An arginine on a short stretch of helix was the landmark of this site, offering a positive charge to pair with and a long side chain to lean against. It belongs to our target, NirD, the small subunit of nitrite reductase from Piscirickettsiaceae, and we faced it with a minibinder of 74 residues. Every structure and outcome you will hear about came from computation, with nothing measured at the bench.

Here is the target: MNEFQPVCKVDELVPDAGVAALMQDTQIALFYVGGEVFAMDNFDPVGRANVMSRGMTGDLNGELMVASPLQKQHYSLRSGECLDNPEIVIPVYEACIDGDWVKVRVP

And here is the starting binder: GEITIEISNKKISEKLMKKAEEMLESLLASEDEKPWKEDVFIVEEDGKEKYYQIVVLIDKKEKDFVAFITPLIQ

Folding the sequences together gives this model.
């Protein structure tokens, strides 16, 4: 049953930055950029540690990205694809704002 | 080294800093040669468990270290 689950209040998000949440043993990185919420797995597959919520967000040639703090790999906030090696993909999750709540669906 | 703490409770911060220092000492002694370690650290406050993701890194070039201490919202 993969329903949207409330994760946090919108006011717990940090504009242009990440926060981390724990949903059923899955660490989720949540980013709040341009009034939109993006959710991805917190695990950096290149750096092999749960650090994505600490990544720096940015816009690279029109693509919203997050850079891992470990080895500076850039991943798309929308697709999770690594810019320099698209075969490497961080799982992304559907996220929405529903009233005061951020909700995420983890399969 | 740099340690980033996103909480305002000084007592909890001292526990988190000690844990990060312990992880750094373990990393320096490690046979794996990996320049970082991670762990989920649980702190009890007023009967409630609070979870933190802790990652420590060594910059071997500068002989410096960084710790990321991140609350995990539940």
């Amino acid at each position: 049953m993969n329903e949207f689950q409330p994760v946090c209040k919108v006011d717990e998000l940090v504009p242009d930055a990440g926060v981390a949440a724990l949903m059923q043993d899955t660490q989720i990185a949540l980013f709040y950029v341009g009034g939109e919420v993006f959710a991805m797995d917190n695990f950096d597959p290149v750096g092999r540690a749960n650090v994505m919520s600490r990544g720096m967000t940015g816009d690279l040639n029109g693509e919203l990205m997050v850079a891992s703090p470990l080895q500076k790999q850039h991943y798309s906030l929308r697709s999770g694809e690594c810019l320099d090696n698209p075969e490497i993909v961080i799982p992304v999750y559907e996220a929405c704002i529903d009233g005061d709540w951020v909700k995420v669906r983890v399969p | 080294g740099e340690i980033t703490i996103e909480i305002s409770n000084k007592k909890i911060s001292e526990k988190l800093m000690k844990k990060a220092e312990e992880m750094l000492e373990s990393l320096l002694a490690s046979e794996d040669e990996k320049p970082w370690k991670e762990d989920v650290f649980i702190v009890e406050e007023d009967g409630k468990e609070k979870y933190y993701q802790i990652v420590v890194l060594i910059d071997k070039k500068e002989k410096d270290f960084v710790a990321f201490i991140t609350p995990l919202i539940q």

That arginine was R54, and the binder met it with T4 and E6 from its first helix and F68, I69 and T70 from its third strand. The binder's first two strands lay against the target's G47 to V51 loop and reached its L22, Q27 and L70. In the binder's tail, L72 rested on the target's A20 and Q27, while I73 settled against C8, V19 and A21 and formed backbone hydrogen bonds with A20 and L22. Every substitution that follows was made in the binder.

We began with T4D and E38D, and the design ranked higher than the start. In the binder's helix, threonine had merely rested against the target's R54, whereas aspartate formed a salt bridge with it. On the first strand, the shorter D38 kept its contact with the target's A49 and its hydrogen bond to the N50 backbone, but gave up the one to the N50 side chain. The binder's W36 also reached the target's L70 and Q71, and its K34 came near the like-charged R48. The new salt bridge was a plausible source of the gain, though neither substitution was tried alone. Both were carried forward.

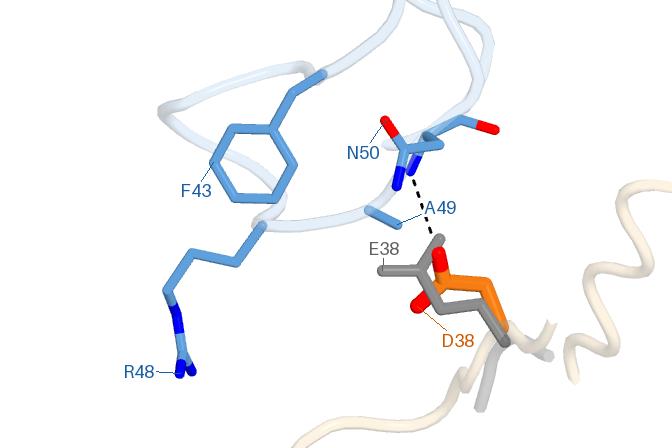
E38D beside the target's F43, R48, A49 and N50, with the old side chain in gray, the new one in orange and target residues in blue. The close-ups each come from a single predicted structure, whose polar contacts are dashed; the text goes by what most predictions agree on, which may be fewer bonds.

Round two, Q53P with F68Y, ranked lower than the running best. Glutamine on the second strand had hydrogen bonded to the target's Q27 and lain against N50, and proline hardly reached either. Proline also lacks the backbone NH that strands use for pairing. Tyrosine sat on the target's R54 and P69 just as phenylalanine had, so suspicion fell mainly on the proline.

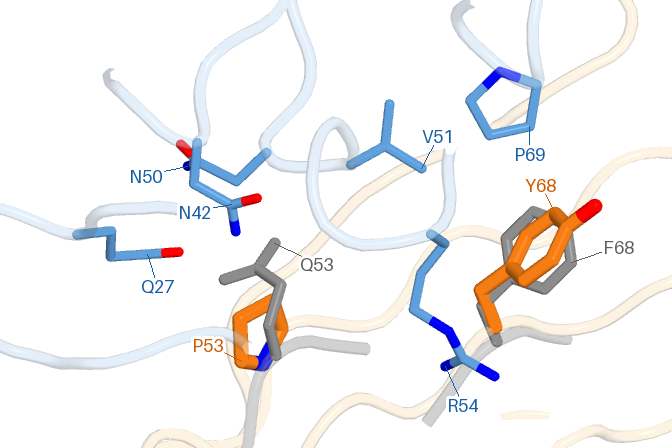
F68Y and Q53P, with the target's Q27, N50, V51, R54 and P69.

Next came K34E and L72E, which ranked far lower. The complex could no longer be placed with confidence, so there were no new contacts to read. An acid at loop position 34 might have complemented the target's R48, but the other substitution put a charge where leucine had covered A20 and Q27. Charged groups are costly to take out of water, which may have been the trouble.

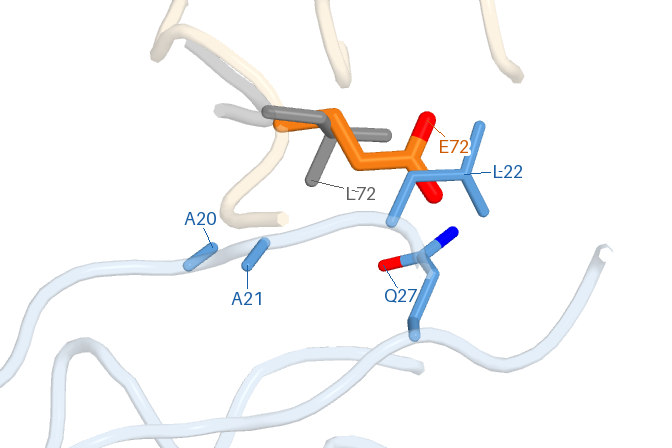
L72E laid onto the earlier design's pose, near the target's A20, A21, L22 and Q27.

With D38L and Y51L, the design fell far below the running best. Leucine at 38 touched the target's N50, but its side chain could not make the hydrogen bond that aspartate had. On the second strand, leucine at 51 only grazed the target's L22, where the tyrosine ring had rested. The binder's W36 also left the target's G47. Either the lost polar anchor or the shorter reach could have been responsible.

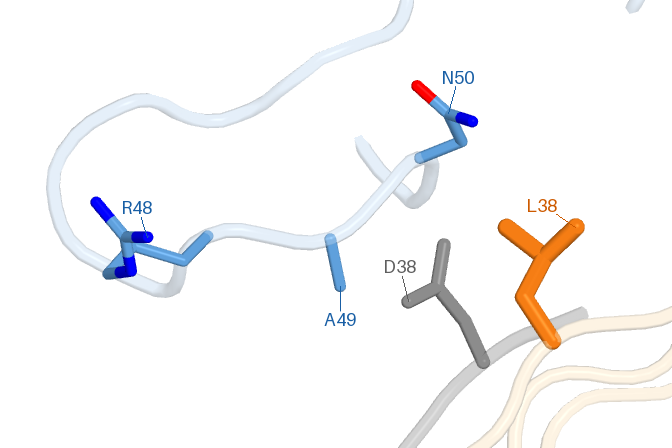
D38L, facing the target's R48, A49 and N50.

Round five paired Y51V with L57F and ranked far lower. Valine, shorter still, had no lasting contact with the target, which again suggested that position 51 needed length to reach L22. At 57, on the same strand, phenylalanine kept leucine's contact with the target's L70, but the binder's W36 shifted from G47 to R48, perhaps to accommodate the ring.

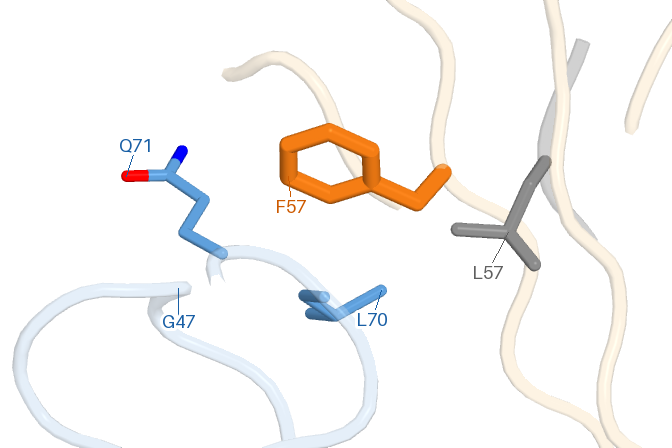
L57F among the target's G47, L70 and Q71.

K34Q and L72M gave a design that ranked lower. Glutamine removed the positive charge near the target's R48 and hydrogen bonded to the backbone of G47 and R48, while methionine covered A20 and Q27 as leucine had. Locally, then, little explained the drop. Farther off, the binder's F68 lost touch with the target's P69 and its T70 stopped leaning on R54, so the fit may have loosened there.

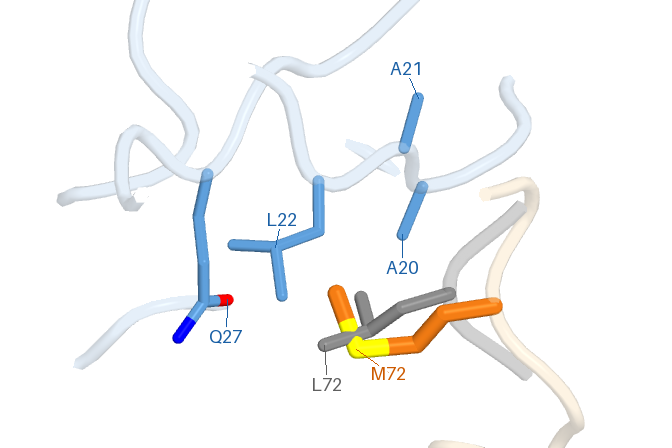
L72M, with the target's A20, A21, L22 and Q27.

In round seven, K34H with L57F ranked far lower. Histidine held no lasting contact where lysine had been near the target's R48, and this time F57 lost the target's L70. The binder's W36 came away from both G47 and L70. Both designs carrying F57 had disturbed that tryptophan, hinting that an aromatic ring was too bulky for this corner.

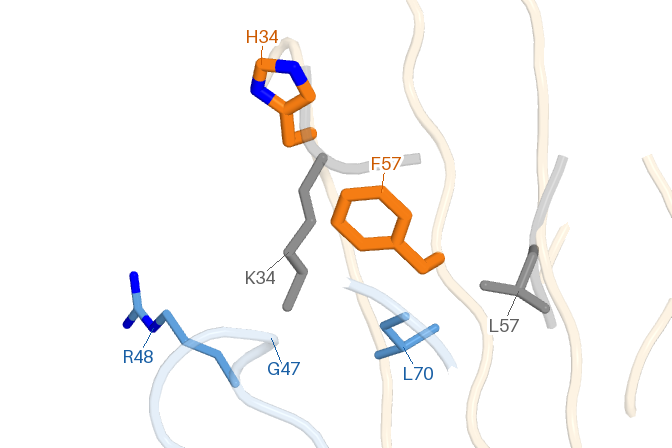
K34H and L57F near the target's G47, R48 and L70.

The substitutions Q53H and P71W also ranked far below the running best. Histidine stayed against the target's N50 and bonded to its backbone, but gave up glutamine's hydrogen bond to Q27. On the third strand, proline had only brushed the target's A20, and tryptophan, for all its size, only brushed A20 and E12. Meanwhile the neighboring binder residue, L72, slipped off A20. Removing the proline may have unsettled the tail.

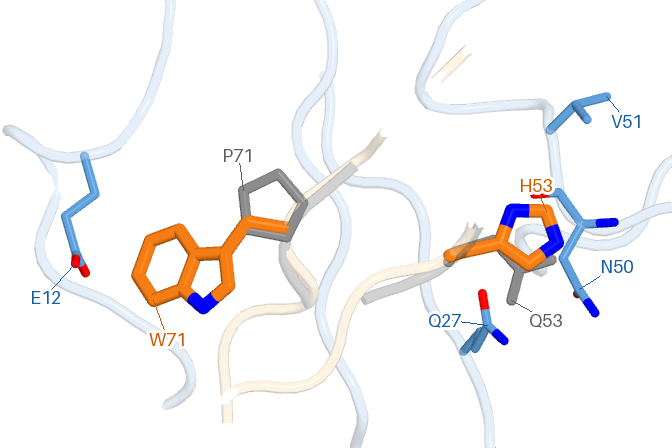
Q53H and P71W, with the target's E12, Q27, N50 and V51.

Round nine changed the tail itself, with L72R and I73M, and ranked far lower. No reliable arrangement of the complex emerged. Leucine had covered the target's A20 and Q27, and isoleucine had fitted against C8, V19 and A21. A positive charge at 72 may have suited this largely nonpolar patch as poorly as a negative one, although the flexible methionine could have shared the blame.

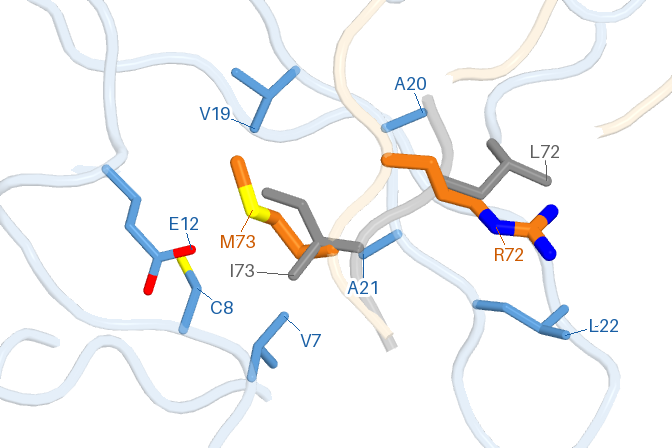
I73M and L72R, with the target's C8, V19, A20, A21 and L22.

Then came Q53N and L57I, and this design ranked higher. Asparagine kept the hydrogen bond to the target's Q27, lay against that residue, and added a bond to the N50 backbone. The shorter amide thus bridged both partners, which neither proline nor histidine had done. Isoleucine kept leucine's contact with the target's L70, and its branching near the backbone generally suits a strand. Either could have helped, and the pair became part of the running best.

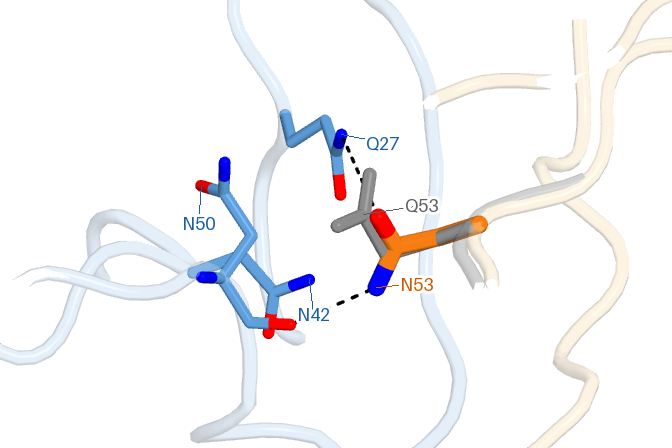
Q53N, with the target's Q27, N42 and N50.

V55A with L72F ranked lower than that new running best. Valine on the second strand had pressed on the target's V51, and alanine scarcely reached it or A49. Phenylalanine spread farther than leucine, adding the target's A21 and L22 to A20 and Q27. Broader coverage in the tail was therefore not enough, possibly because alanine left a gap in the middle of the interface.

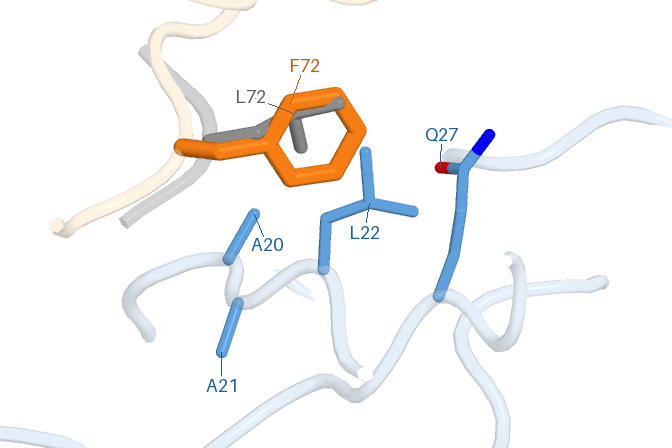
L72F over the target's A20, A21, L22 and Q27.

Round twelve brought D38Y and I69W, and the design ranked far lower. In the running best, D38 touched the target's A49 and bonded to both the backbone and side chain of N50, while the binder's I69 made only glancing contact with R54. With large rings at both positions, the prediction found no dependable placement. Crowding was a reasonable guess, but there were no contacts to confirm it.

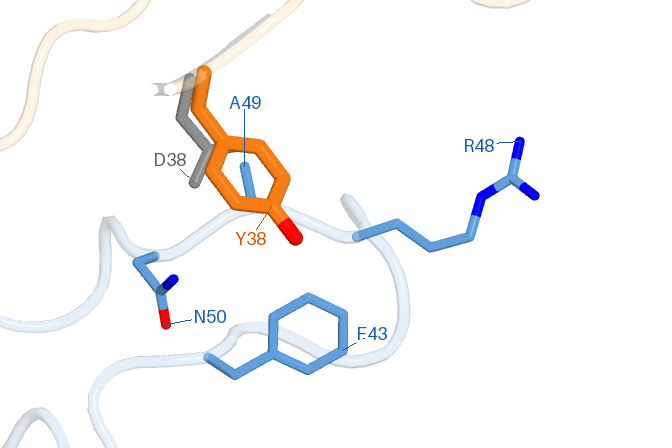
D38Y beside the target's F43, R48, A49 and N50.

The conservative pair D38N and I73V ranked far lower too. Asparagine kept the hydrogen bonds to the target's N50, though it no longer touched A49, and valine kept all of isoleucine's partners. The binder's K34 and W36 did lose their bonds to the backbone of the target's R48 and G47, but the contacts hardly explained so large a fall. The charge at 38, near R48, or the extra carbon at 73 may have mattered.

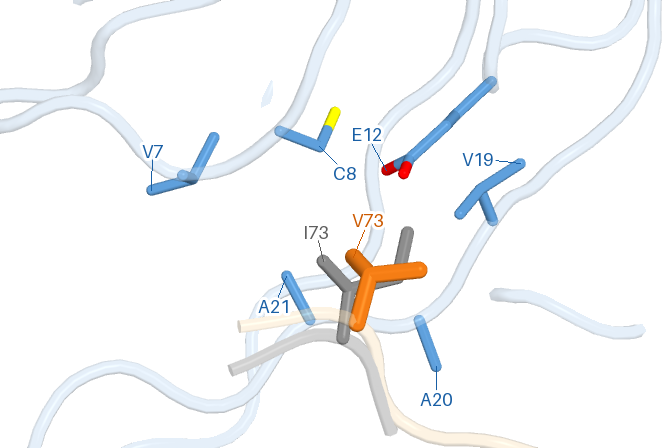
I73V, with the target's V7, C8, V19, A20 and A21.

For E6L with W36L, the result was a design that ranked higher. Leucine at 6 gave up the salt bridge to the target's R54 and made no lasting contact in its place. On the first strand, tryptophan had bonded to the target's G47 backbone and touched G47, L70 and Q71, whereas leucine moved onto R48 and A49. The binder's V55 gained the target's A49, its F68 gained V51, and its K34 left R48. Perhaps the smaller side chain at 36 let the sheet sit more snugly against the loop. Both substitutions were carried forward.

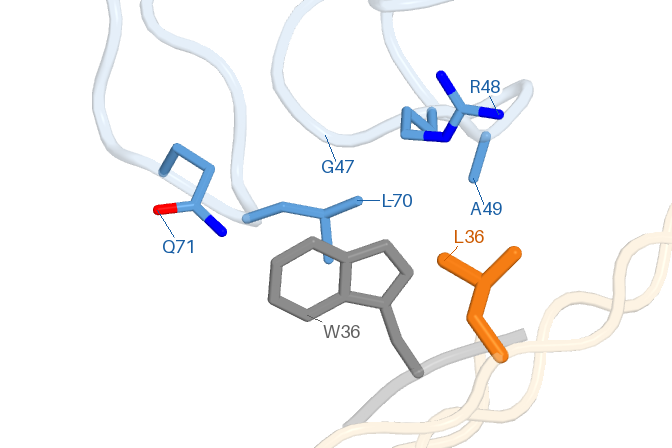
W36L among the target's G47, R48, A49, L70 and Q71.

In round fifteen, A29G and V40I ranked about level with the running best. Loop position 29 stayed clear of the target with either residue. On the first strand, valine had skimmed the target's Q27, and isoleucine rested on L22. That added contact brought no evident gain, and the running best was unchanged.

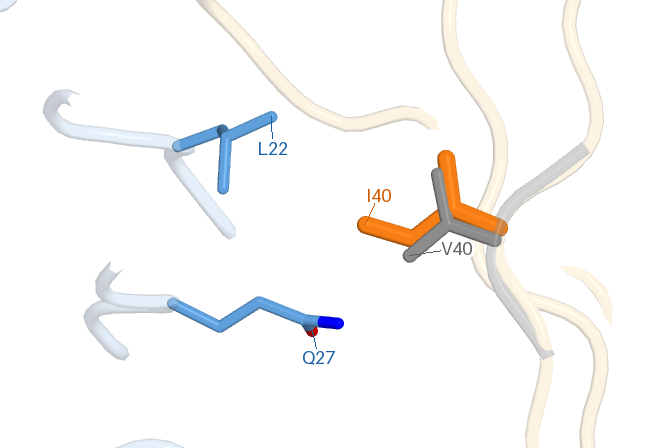
V40I near the target's L22 and Q27.

L36T and L72E ranked far lower, leaving the binder without a trustworthy placement. Threonine replaced the leucine that lay on the target's R48 and A49, and glutamate replaced the one on A20, L22 and Q27. Every design with a charge at 72 had now ended this way, whatever its companion substitution, which pointed to the glutamate more than the threonine.

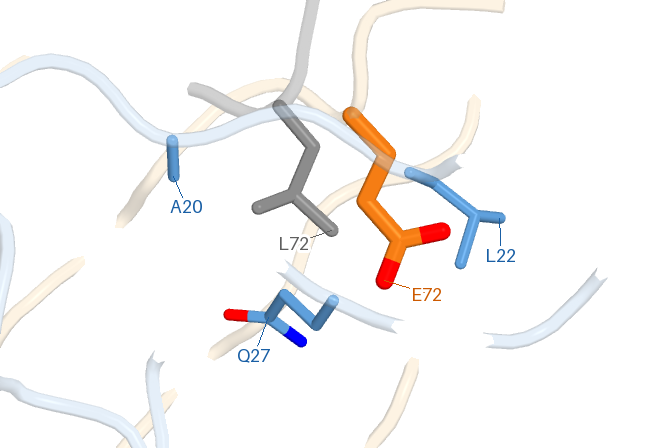
L72E beside the target's A20, L22 and Q27.

The best design overall was the one from round fourteen, carrying T4D, E6L, W36L, E38D, Q53N and L57I. It ranked far higher than the start, and its interface was predicted with confidence.

Here is its sequence: GEIDILISNKKISEKLMKKAEEMLESLLASEDEKPLKDDVFIVEEDGKEKYYNIVVIIDKKEKDFVAFITPLIQ

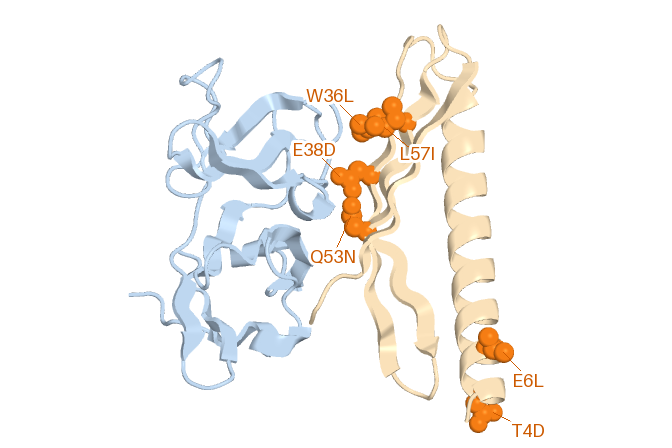
The whole final complex, with the target in pale blue, the binder in pale orange and the side chains that differ from the start as orange spheres.

So what did this target want? Remembering that substitutions came in pairs, the predictions favored a close nonpolar fit held by short polar side chains. In the binder's tail, they favored leucine at 72 over the target's A20, L22 and Q27, and isoleucine at 73 against C8, V19 and A21, with its backbone bonded to the target's strand. In the middle, they favored aspartate at 38 bonded to the target's N50, and asparagine at 53 linking N50 with Q27. Around these, the binder's L36, V55 and I57 supplied moderately sized aliphatic groups for the target's R48, A49, V51 and L70, and its Y51 had the reach for L22.

As for our arginine, R54 ended up held by the binder's F68, the backbone of I69 and the hydrogen bond from T70, with no steady salt bridge. The predictions argued most consistently against a charge at binder position 72, and also against replacing D38, shortening 51 or 55, putting a ring at 57, or losing the hydrogen bond from 53 to the target's Q27.